# Mutating a nanobody against bacterial arsenate reductase

Target, arsenate reductase: MVTVYEKRTCTTCRQLSALLAERGVDAERVEYHVEGLREDELRELLRKAGLRPSQALRMREDGAGELAAAGDEEAIVAAMVARPELLQRPIVVNGDRAVLARPVERVLEIL

Starting nanobody: QVQLQESGGGLVQPGGSLRLSCAASGTTFRDFDLGWYRQAPGKERELVASIYHDGRTLYAESVEGRFTISRDNVKNTLYLQMNSLKPEDTAMYYCRDYNYDSWGQGTQVTVSS

The two are predicted to dock like this:
């Protein structure tokens, strides 16, 4: 069973769901933009995915470009905790491994 | 905000090679995940290859061993080296930036005798 950090209306998240279902993989789904993210949870997610906070920004969100340009990774963590929609999705966790599944086929690396 | 422009397409004989380029403006590729897609007439756009910020790559089975994706972060350019081209590789090839979900305009590759 994997954990998927997602947003319900995200097209990539729905494509990922179809891929996981095709592979018979059970998934726990976390709507982090509703439930929020604790800082320790966010840091662990990024560590497992091998991502700096700046690499996990959703660049289409207001303010994301400015955050990336400022180069302050700690400020980005704080911003994501305050505005969870700044975190790009879907992120899939399998044990001690995680990926940002863009493209969705990247999930196959950790199954 | 990000503008992507593909180049390097053309007409080539089976077994030939082409190198596609995708130049970015409006930002840098440095920490971005990038990919090449293609669309043949009457078909859906499909993944060809991706290259991630950590340098790892993913290839579609149909092109593995023949195509090589690479990037030059200094020139802000993504590449696709296509070797041993087949008629089945004929398509419009698109560059994609996964961070902005941006696409280029496409460059046509035609493999025909």
């Amino acid at each position: 069973m994997v954990t998927v950090y997602e947003k319900r209306t995200c097209t990539t998240c729905r494509q990922l769901s179809a891929l996981l279902a095709e592979r018979g993989v059970d998934a726990e789904r976390v709507e982090y933009h509703v439930e929020g993210l604790r800082e320790d949870e966010l840091r662990e997610l990024l560590r497992k995915a091998g991502l700096r906070p700046s690499q996990a920004l959703r660049m289409r969100e207001d303010g994301a470009g400015e955050l990336a340009a400022a180069g302050d990774e700690e400020a980005i963590v704080a911003a994501m905790v305050a505005r969870p929609e700044l975190l790009q999705r879907p992120i899939v966790v399998n044990g001690d491994r995680a990926v940002l599944a863009r493209p969705v086929e990247r999930v196959l690396e950790i199954l | 905000q990000v503008q992507l422009q593909e180049s390097g397409g053309g007409l080539v004989q089976p077994g030939g090679s082409l190198r596609l380029s995708c130049a970015a403006s409006g930002t840098t590729f440095r920490d971005f995940d990038l990919g090449w897609y293609r669309q043949a007439p009457g078909k859906e756009r499909e993944l060809v290859a991706s290259i991630y910020h950590d340098g790892r790559t993913l290839y579609a089975e149909s092109v593995e061993g023949r195509f090589t994706i690479s990037r030059d972060n200094v020139k802000n350019t993504l590449y696709l080296q296509m070797n041993s081209l087949k008629p089945e590789d004929t398509a419009m090839y698109y560059c994609r930036d996964y961070n902005y979900d941006s696409w280029g305009q496409g460059t046509q590759v035609t493999v025909s005798s």

The site is rich in arginine. Nanobody CDR3 meets target loop residues M59, R60, R102 and P103, while CDR2 reaches target P103 and the helical Q55, E105, R106 and E109.

All structures and binding effects here are computed, not measured. Numbering is sequential along each chain, and residues belong to the nanobody unless marked as the target's. Each trial is compared with the baseline, the best design so far.

## Trial 1: H53S

What does a smaller polar residue do in CDR2?

Result: H53S is predicted to be neutral, so the baseline stays. Packing against target Q55 gives way to a hydrogen bond with it, apparently an even trade.

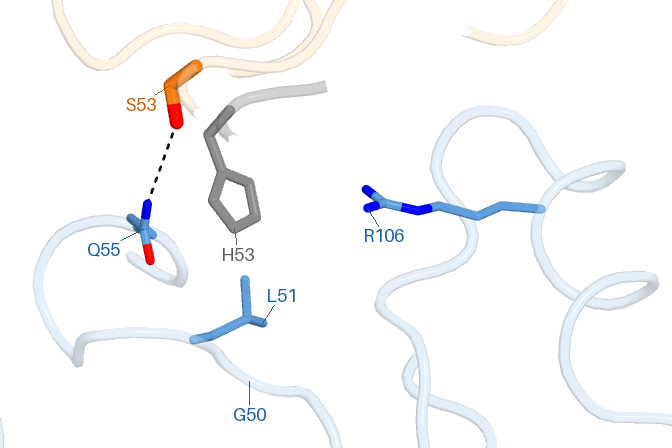
H53S near target Q55 and R106, with the old side chain gray, the new one orange and target residues blue. These views use one predicted model apiece and draw its polar contacts as dashes; the text follows the consensus of the predictions, so the two can differ.

## Trial 2: Y52F+R56F+D101L

How does a more hydrophobic interface fare?

Result: Y52F+R56F+D101L is predicted to bind more weakly. No reliable pose emerges, but losing the salt bridges from R56 to target E109 and from D101 to target R102 is a plausible cost.

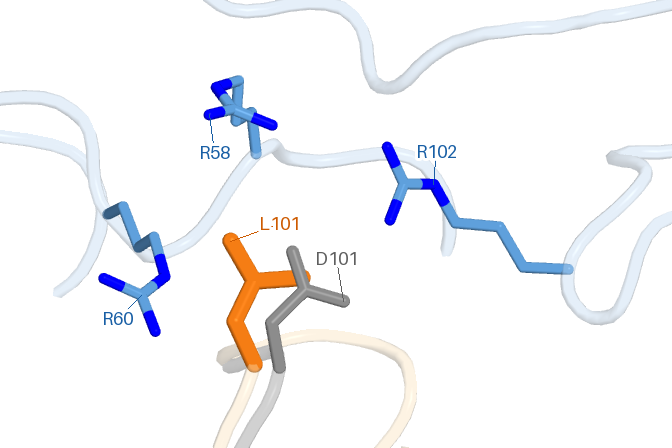
D101L overlaid on the baseline pose, with target R58, R60 and R102.

## Trial 3: R30S+S50K+R56V

What if two arginines go and a lysine arrives?

Result: R30S+S50K+R56V is computed to be unfavorable, with an uncertain pose. Lysine may crowd target P103, where S50 sits, and valine cannot bridge to target E109. R30, in CDR1, has no steady contact to lose.

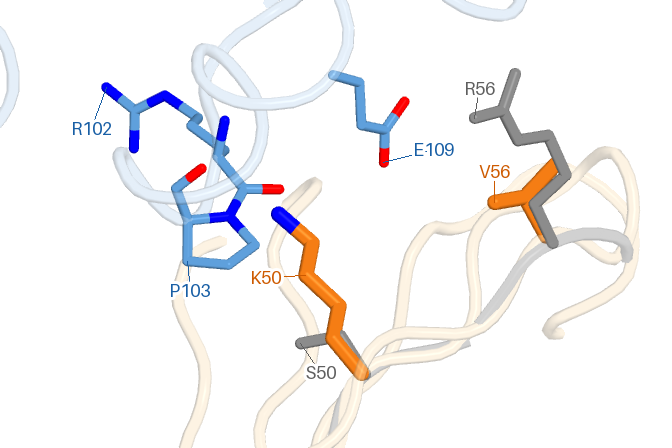
S50K and R56V overlaid on the baseline pose, with target R102, P103 and E109.

## Trial 4: Y52M+D101E

What do a flexible methionine and a longer acid do?

Result: Y52M+D101E is predicted to bind more tightly and becomes the baseline. M52 keeps tyrosine's contact with target R106 but leaves target P103. E101 retains the salt bridge to target R102, adds bridges to target R58 and R60, and hydrogen-bonds to target Q88. Either mutation could supply the gain.

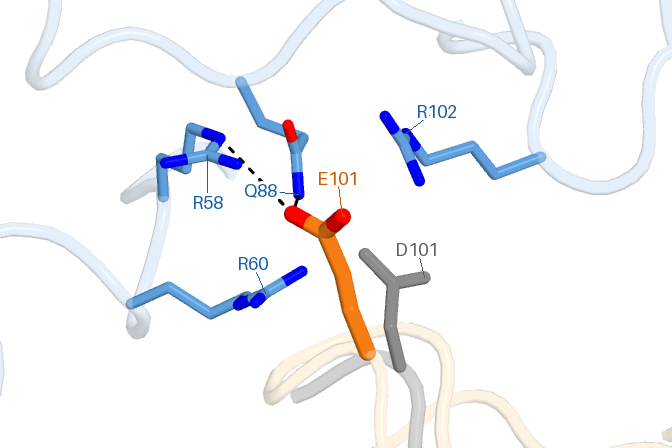
D101E with target R58, R60, Q88 and R102.

## Trial 5: L58F+E101R

What follows from a CDR2 ring and a CDR3 charge reversal?

Result: L58F+E101R is predicted to be strongly deleterious. Its placement is unresolved, but the target arginines that pair with E101 would probably repel R101. Phenylalanine also adds bulk where L58 meets target E105.

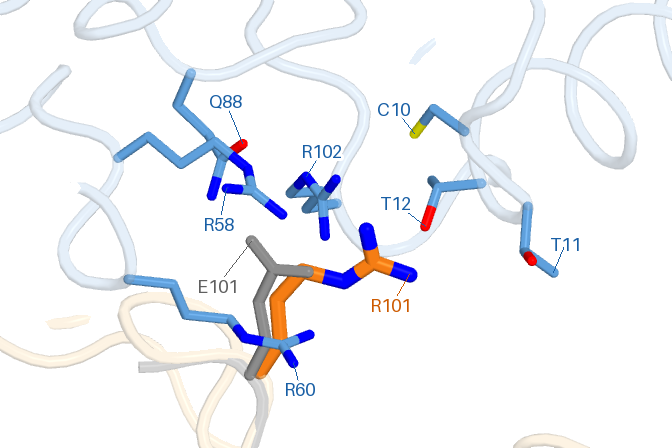
E101R overlaid on the baseline pose, with target R58, R60, Q88 and R102.

## Trial 6: Y98F+Y100K

What happens when both CDR3 tyrosines change?

Result: Y98F+Y100K is predicted to bind far more weakly, without a dependable pose. Position 98 loses its hydroxyl beside target R102 and P103. Position 100 trades a ring against target M59 for a positive charge, which may suit this basic surface poorly.

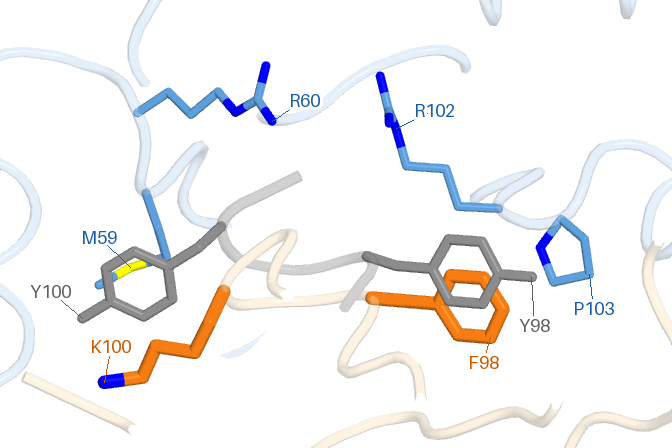
Y98F and Y100K with target M59, R60, R102 and P103.

## Trial 7: E101D

Does the acid's length matter?

Result: E101D is predicted to be neutral, and E101 stays. Aspartate bridges to target R58 and R102 but loses the bridge to target R60 and the bond to target Q88, while N99 gains a backbone hydrogen bond with target M59. This variant is the start plus Y52M alone, suggesting that methionine supplies much of trial 4's gain.

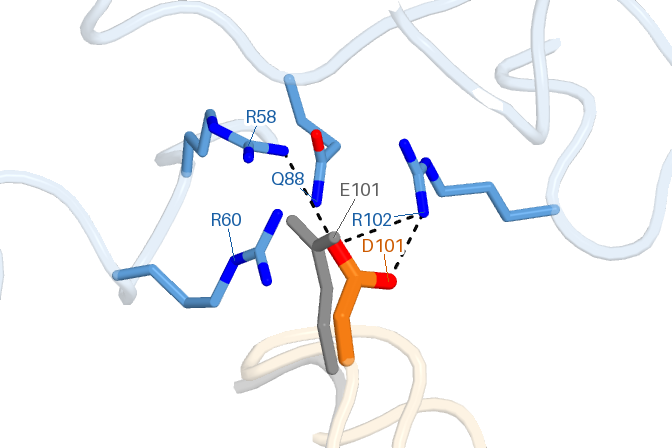
E101D with target R58, R60, Q88 and R102.

## Trial 8: L58D+N99V

How does an acid in CDR2 combine with valine in CDR3?

Result: L58D+N99V is computed to be highly unfavorable. The pose is uncertain, though aspartate may be repelled by target E105, leucine's packing partner. N99 only grazes target M59 in the baseline.

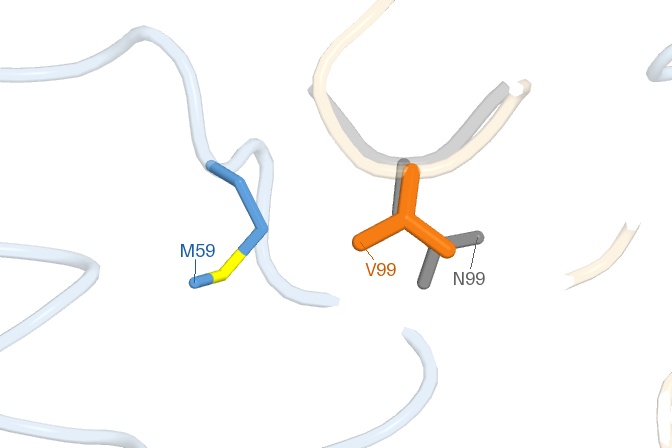
N99V with target M59.

## Trial 9: T28I+F32L+R56K

What about two CDR1 mutations and a shorter basic residue?

Result: T28I+F32L+R56K is predicted to be beneficial, and all three carry forward. The contacts do not explain why. Neither CDR1 position steadily touches the target, and position 56 exchanges its bridge to target E109 for proximity to the like-charged target R106. Elsewhere, R96 is no longer close to target R102, and E101 loses its bond to target Q88.

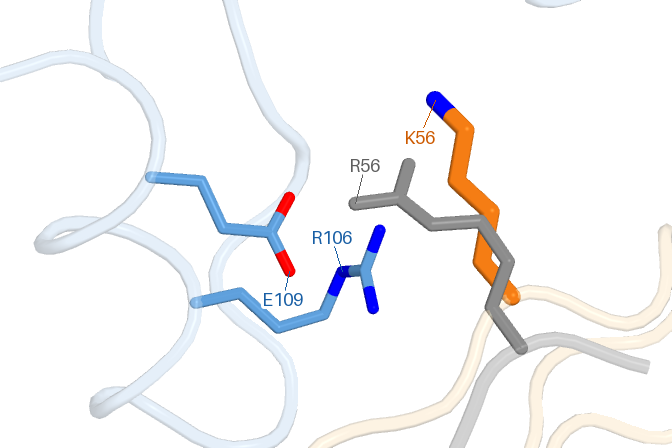
R56K with target R106 and E109.

## Trial 10: M52D+L58E+E101Y

What if negative charge moves from CDR3 to CDR2?

Result: M52D+L58E+E101Y is predicted to bind much more weakly and cannot be placed reliably. Tyrosine cannot form E101's salt bridges, methionine's packing on target R106 is given up, and E58 may repel target E105.

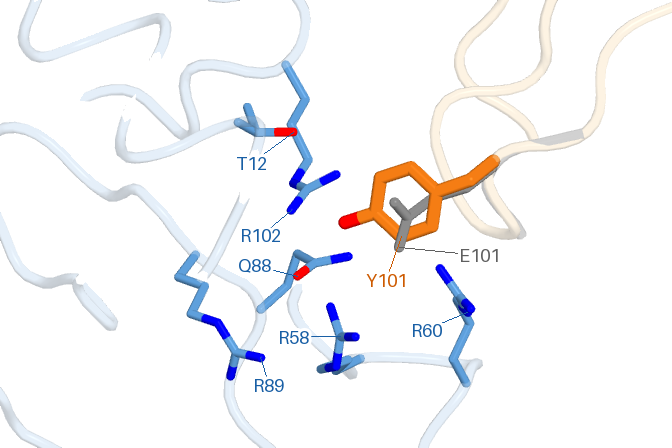
E101Y overlaid on the baseline pose, with target R58, R60, Q88 and R102.

## Trial 11: L58F+N99V

How do these two mutations behave as a pair?

Result: L58F+N99V is predicted to be deleterious. Where leucine lies against target E105, the larger ring rests on target R106 and E109, perhaps a poorer fit. Position 99 still just brushes target M59.

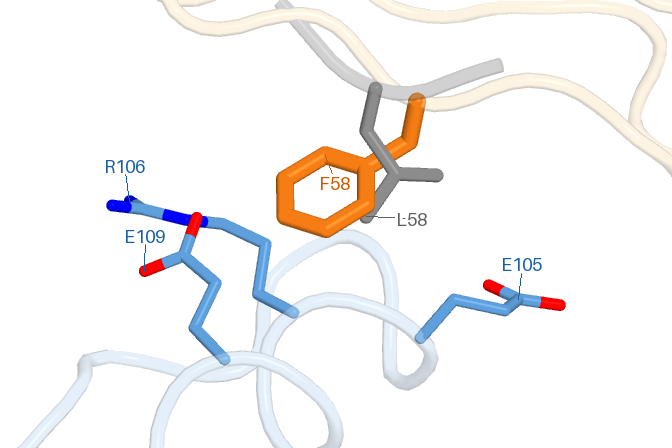
L58F with target E105, R106 and E109.

## Trial 12: S50Q+L58Q+Y98R

What do long polar side chains do at three packing positions?

Result: S50Q+L58Q+Y98R is computed to be very unfavorable, with no clear pose. Arginine replaces the ring against target R102 and P103, possibly causing repulsion, and the glutamines may disturb packing on target P103 and E105.

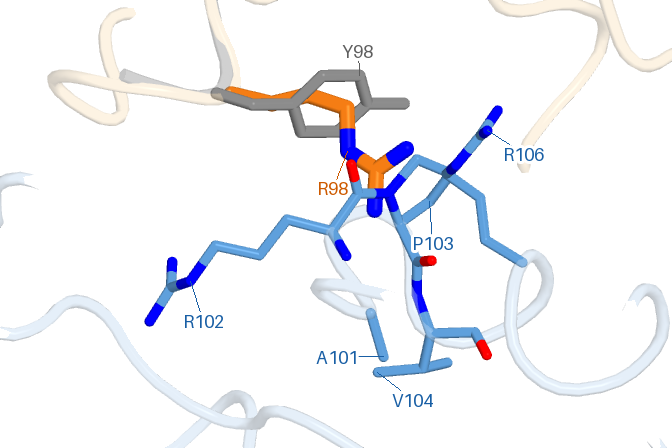
Y98R overlaid on the baseline pose, with target R102, P103 and R106.

## Trial 13: Y98G+N99S+Y100K

What if three consecutive CDR3 residues change?

Result: Much weaker binding is predicted for Y98G+N99S+Y100K. Its pose is unresolved, but the rings that cover target M59, R102 and P103 are gone, and glycine may loosen the loop.

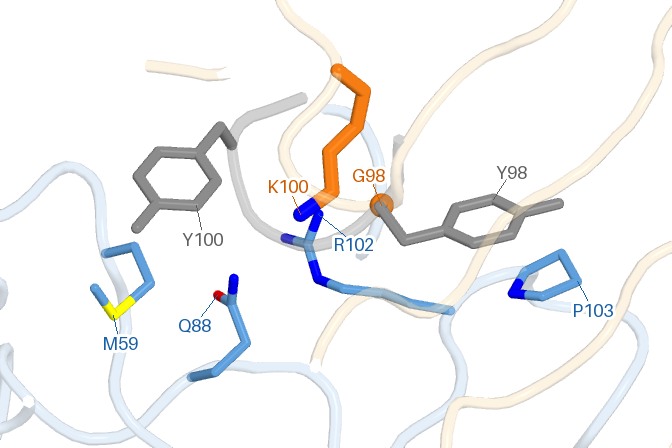
Y98G and Y100K overlaid on the baseline pose, with target M59, R102 and P103.

## Trial 14: N99V

What does this valine do alone?

Result: N99V is predicted to bind more tightly and joins the baseline. Contact with target M59 remains marginal and R96 again approaches target R102, so the contacts offer no explanation. Branched valine might restrain the loop. The result points to the L58 mutations as the likely liability in trials 8 and 11.

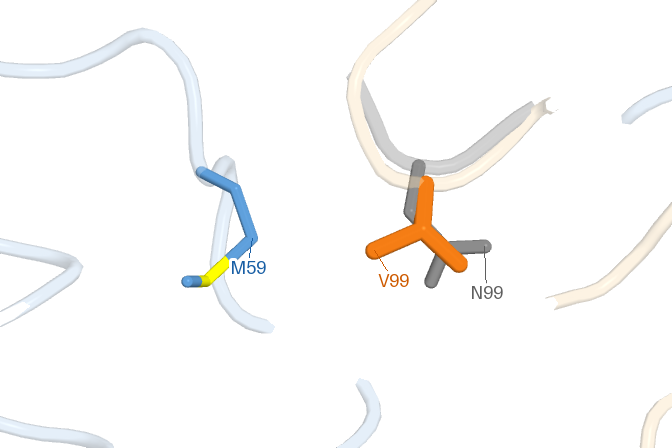
N99V beside target M59.

## Trial 15: S50E

How does an acid fare at position 50?

Result: S50E is predicted to be severely deleterious, leaving no trustworthy pose. Serine sits against target P103, and glutamate may not fit despite the nearby arginines. Limited room would also be consistent with the lysine and glutamine variants.

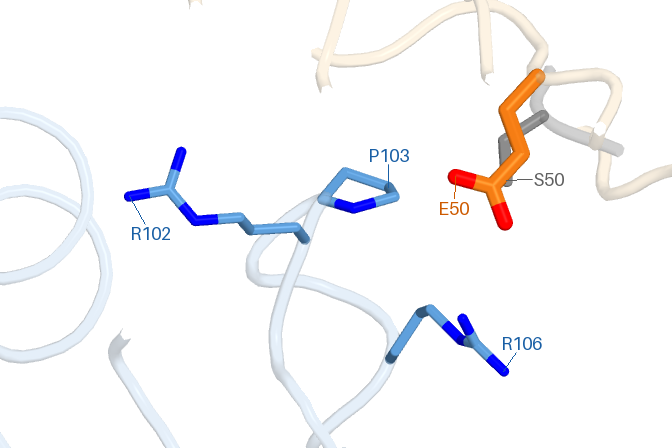
S50E with target R102, P103 and R106.

## Trial 16: K56I+L58I+Y100F

What comes of two isoleucines and one less hydroxyl?

Result: K56I+L58I+Y100F is computed to be unfavorable. Position 56 stays peripheral, and F100 still meets target M59. I58 keeps target R106 but shifts from target E105 to P103, a possible cost that this trial cannot isolate.

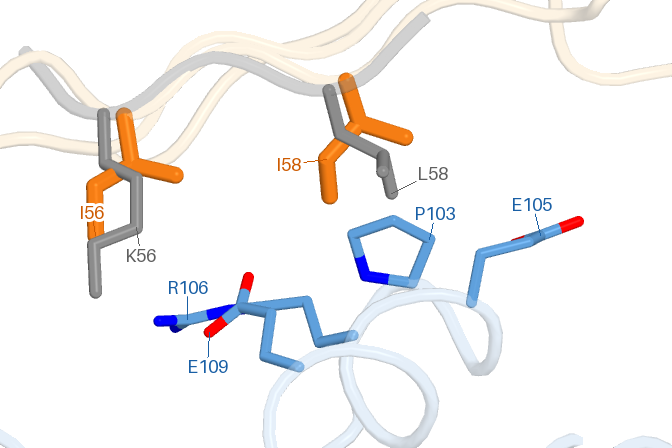
K56I and L58I with target P103, E105, R106 and E109.

## Trial 17: M52R+Y100L

What do arginine in CDR2 and leucine in CDR3 do together?

Result: M52R+Y100L is predicted to bind far more weakly. R52 still packs against target R106 but brings a like charge, and L100 meets target M59 without a ring. These changes apparently outweigh new hydrogen bonds from S50 and K56 to target R106.

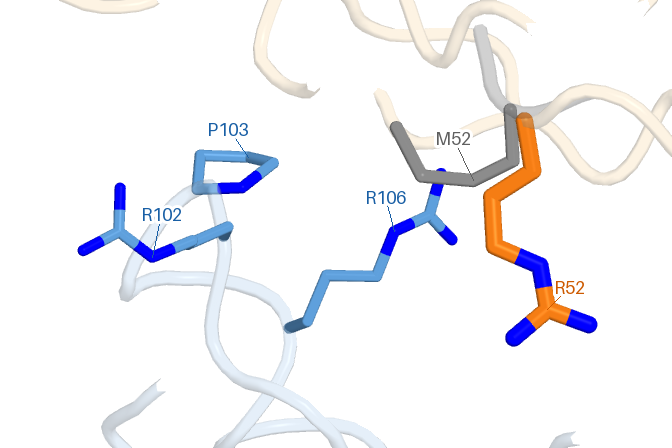
M52R with target R102, P103 and R106.

## The final design

The best design, from trial 14, carries T28I+F32L+Y52M+R56K+N99V+D101E. It is predicted to bind far more tightly than the start, with a confidently modelled interface.

Final nanobody: QVQLQESGGGLVQPGGSLRLSCAASGTIFRDLDLGWYRQAPGKERELVASIMHDGKTLYAESVEGRFTISRDNVKNTLYLQMNSLKPEDTAMYYCRDYVYESWGQGTQVTVSS

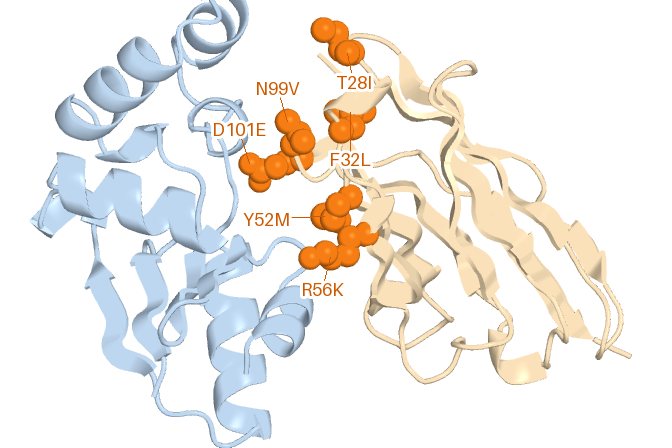
The final complex, with the target pale blue, the nanobody pale orange and mutated side chains as orange spheres.

## What does this target want from a binder?

The predictions favor an acid of either length at 101, facing target R58, R60 and R102. Packing supplies much of the rest: Y98 on target R102 and P103, Y100 on target M59, M52 on target R106, L58 on target E105 and R106, and the small S50 and framework L47 on target P103. Valine is preferred to asparagine at 99, while histidine or serine at 53 suits target Q55.

The predictions disfavor glutamate at 50. On the less certain evidence of combined mutations, they also argue against other long residues there, replacing L58 or the CDR3 tyrosines, and placing positive charge at 52, 98, 100 or 101.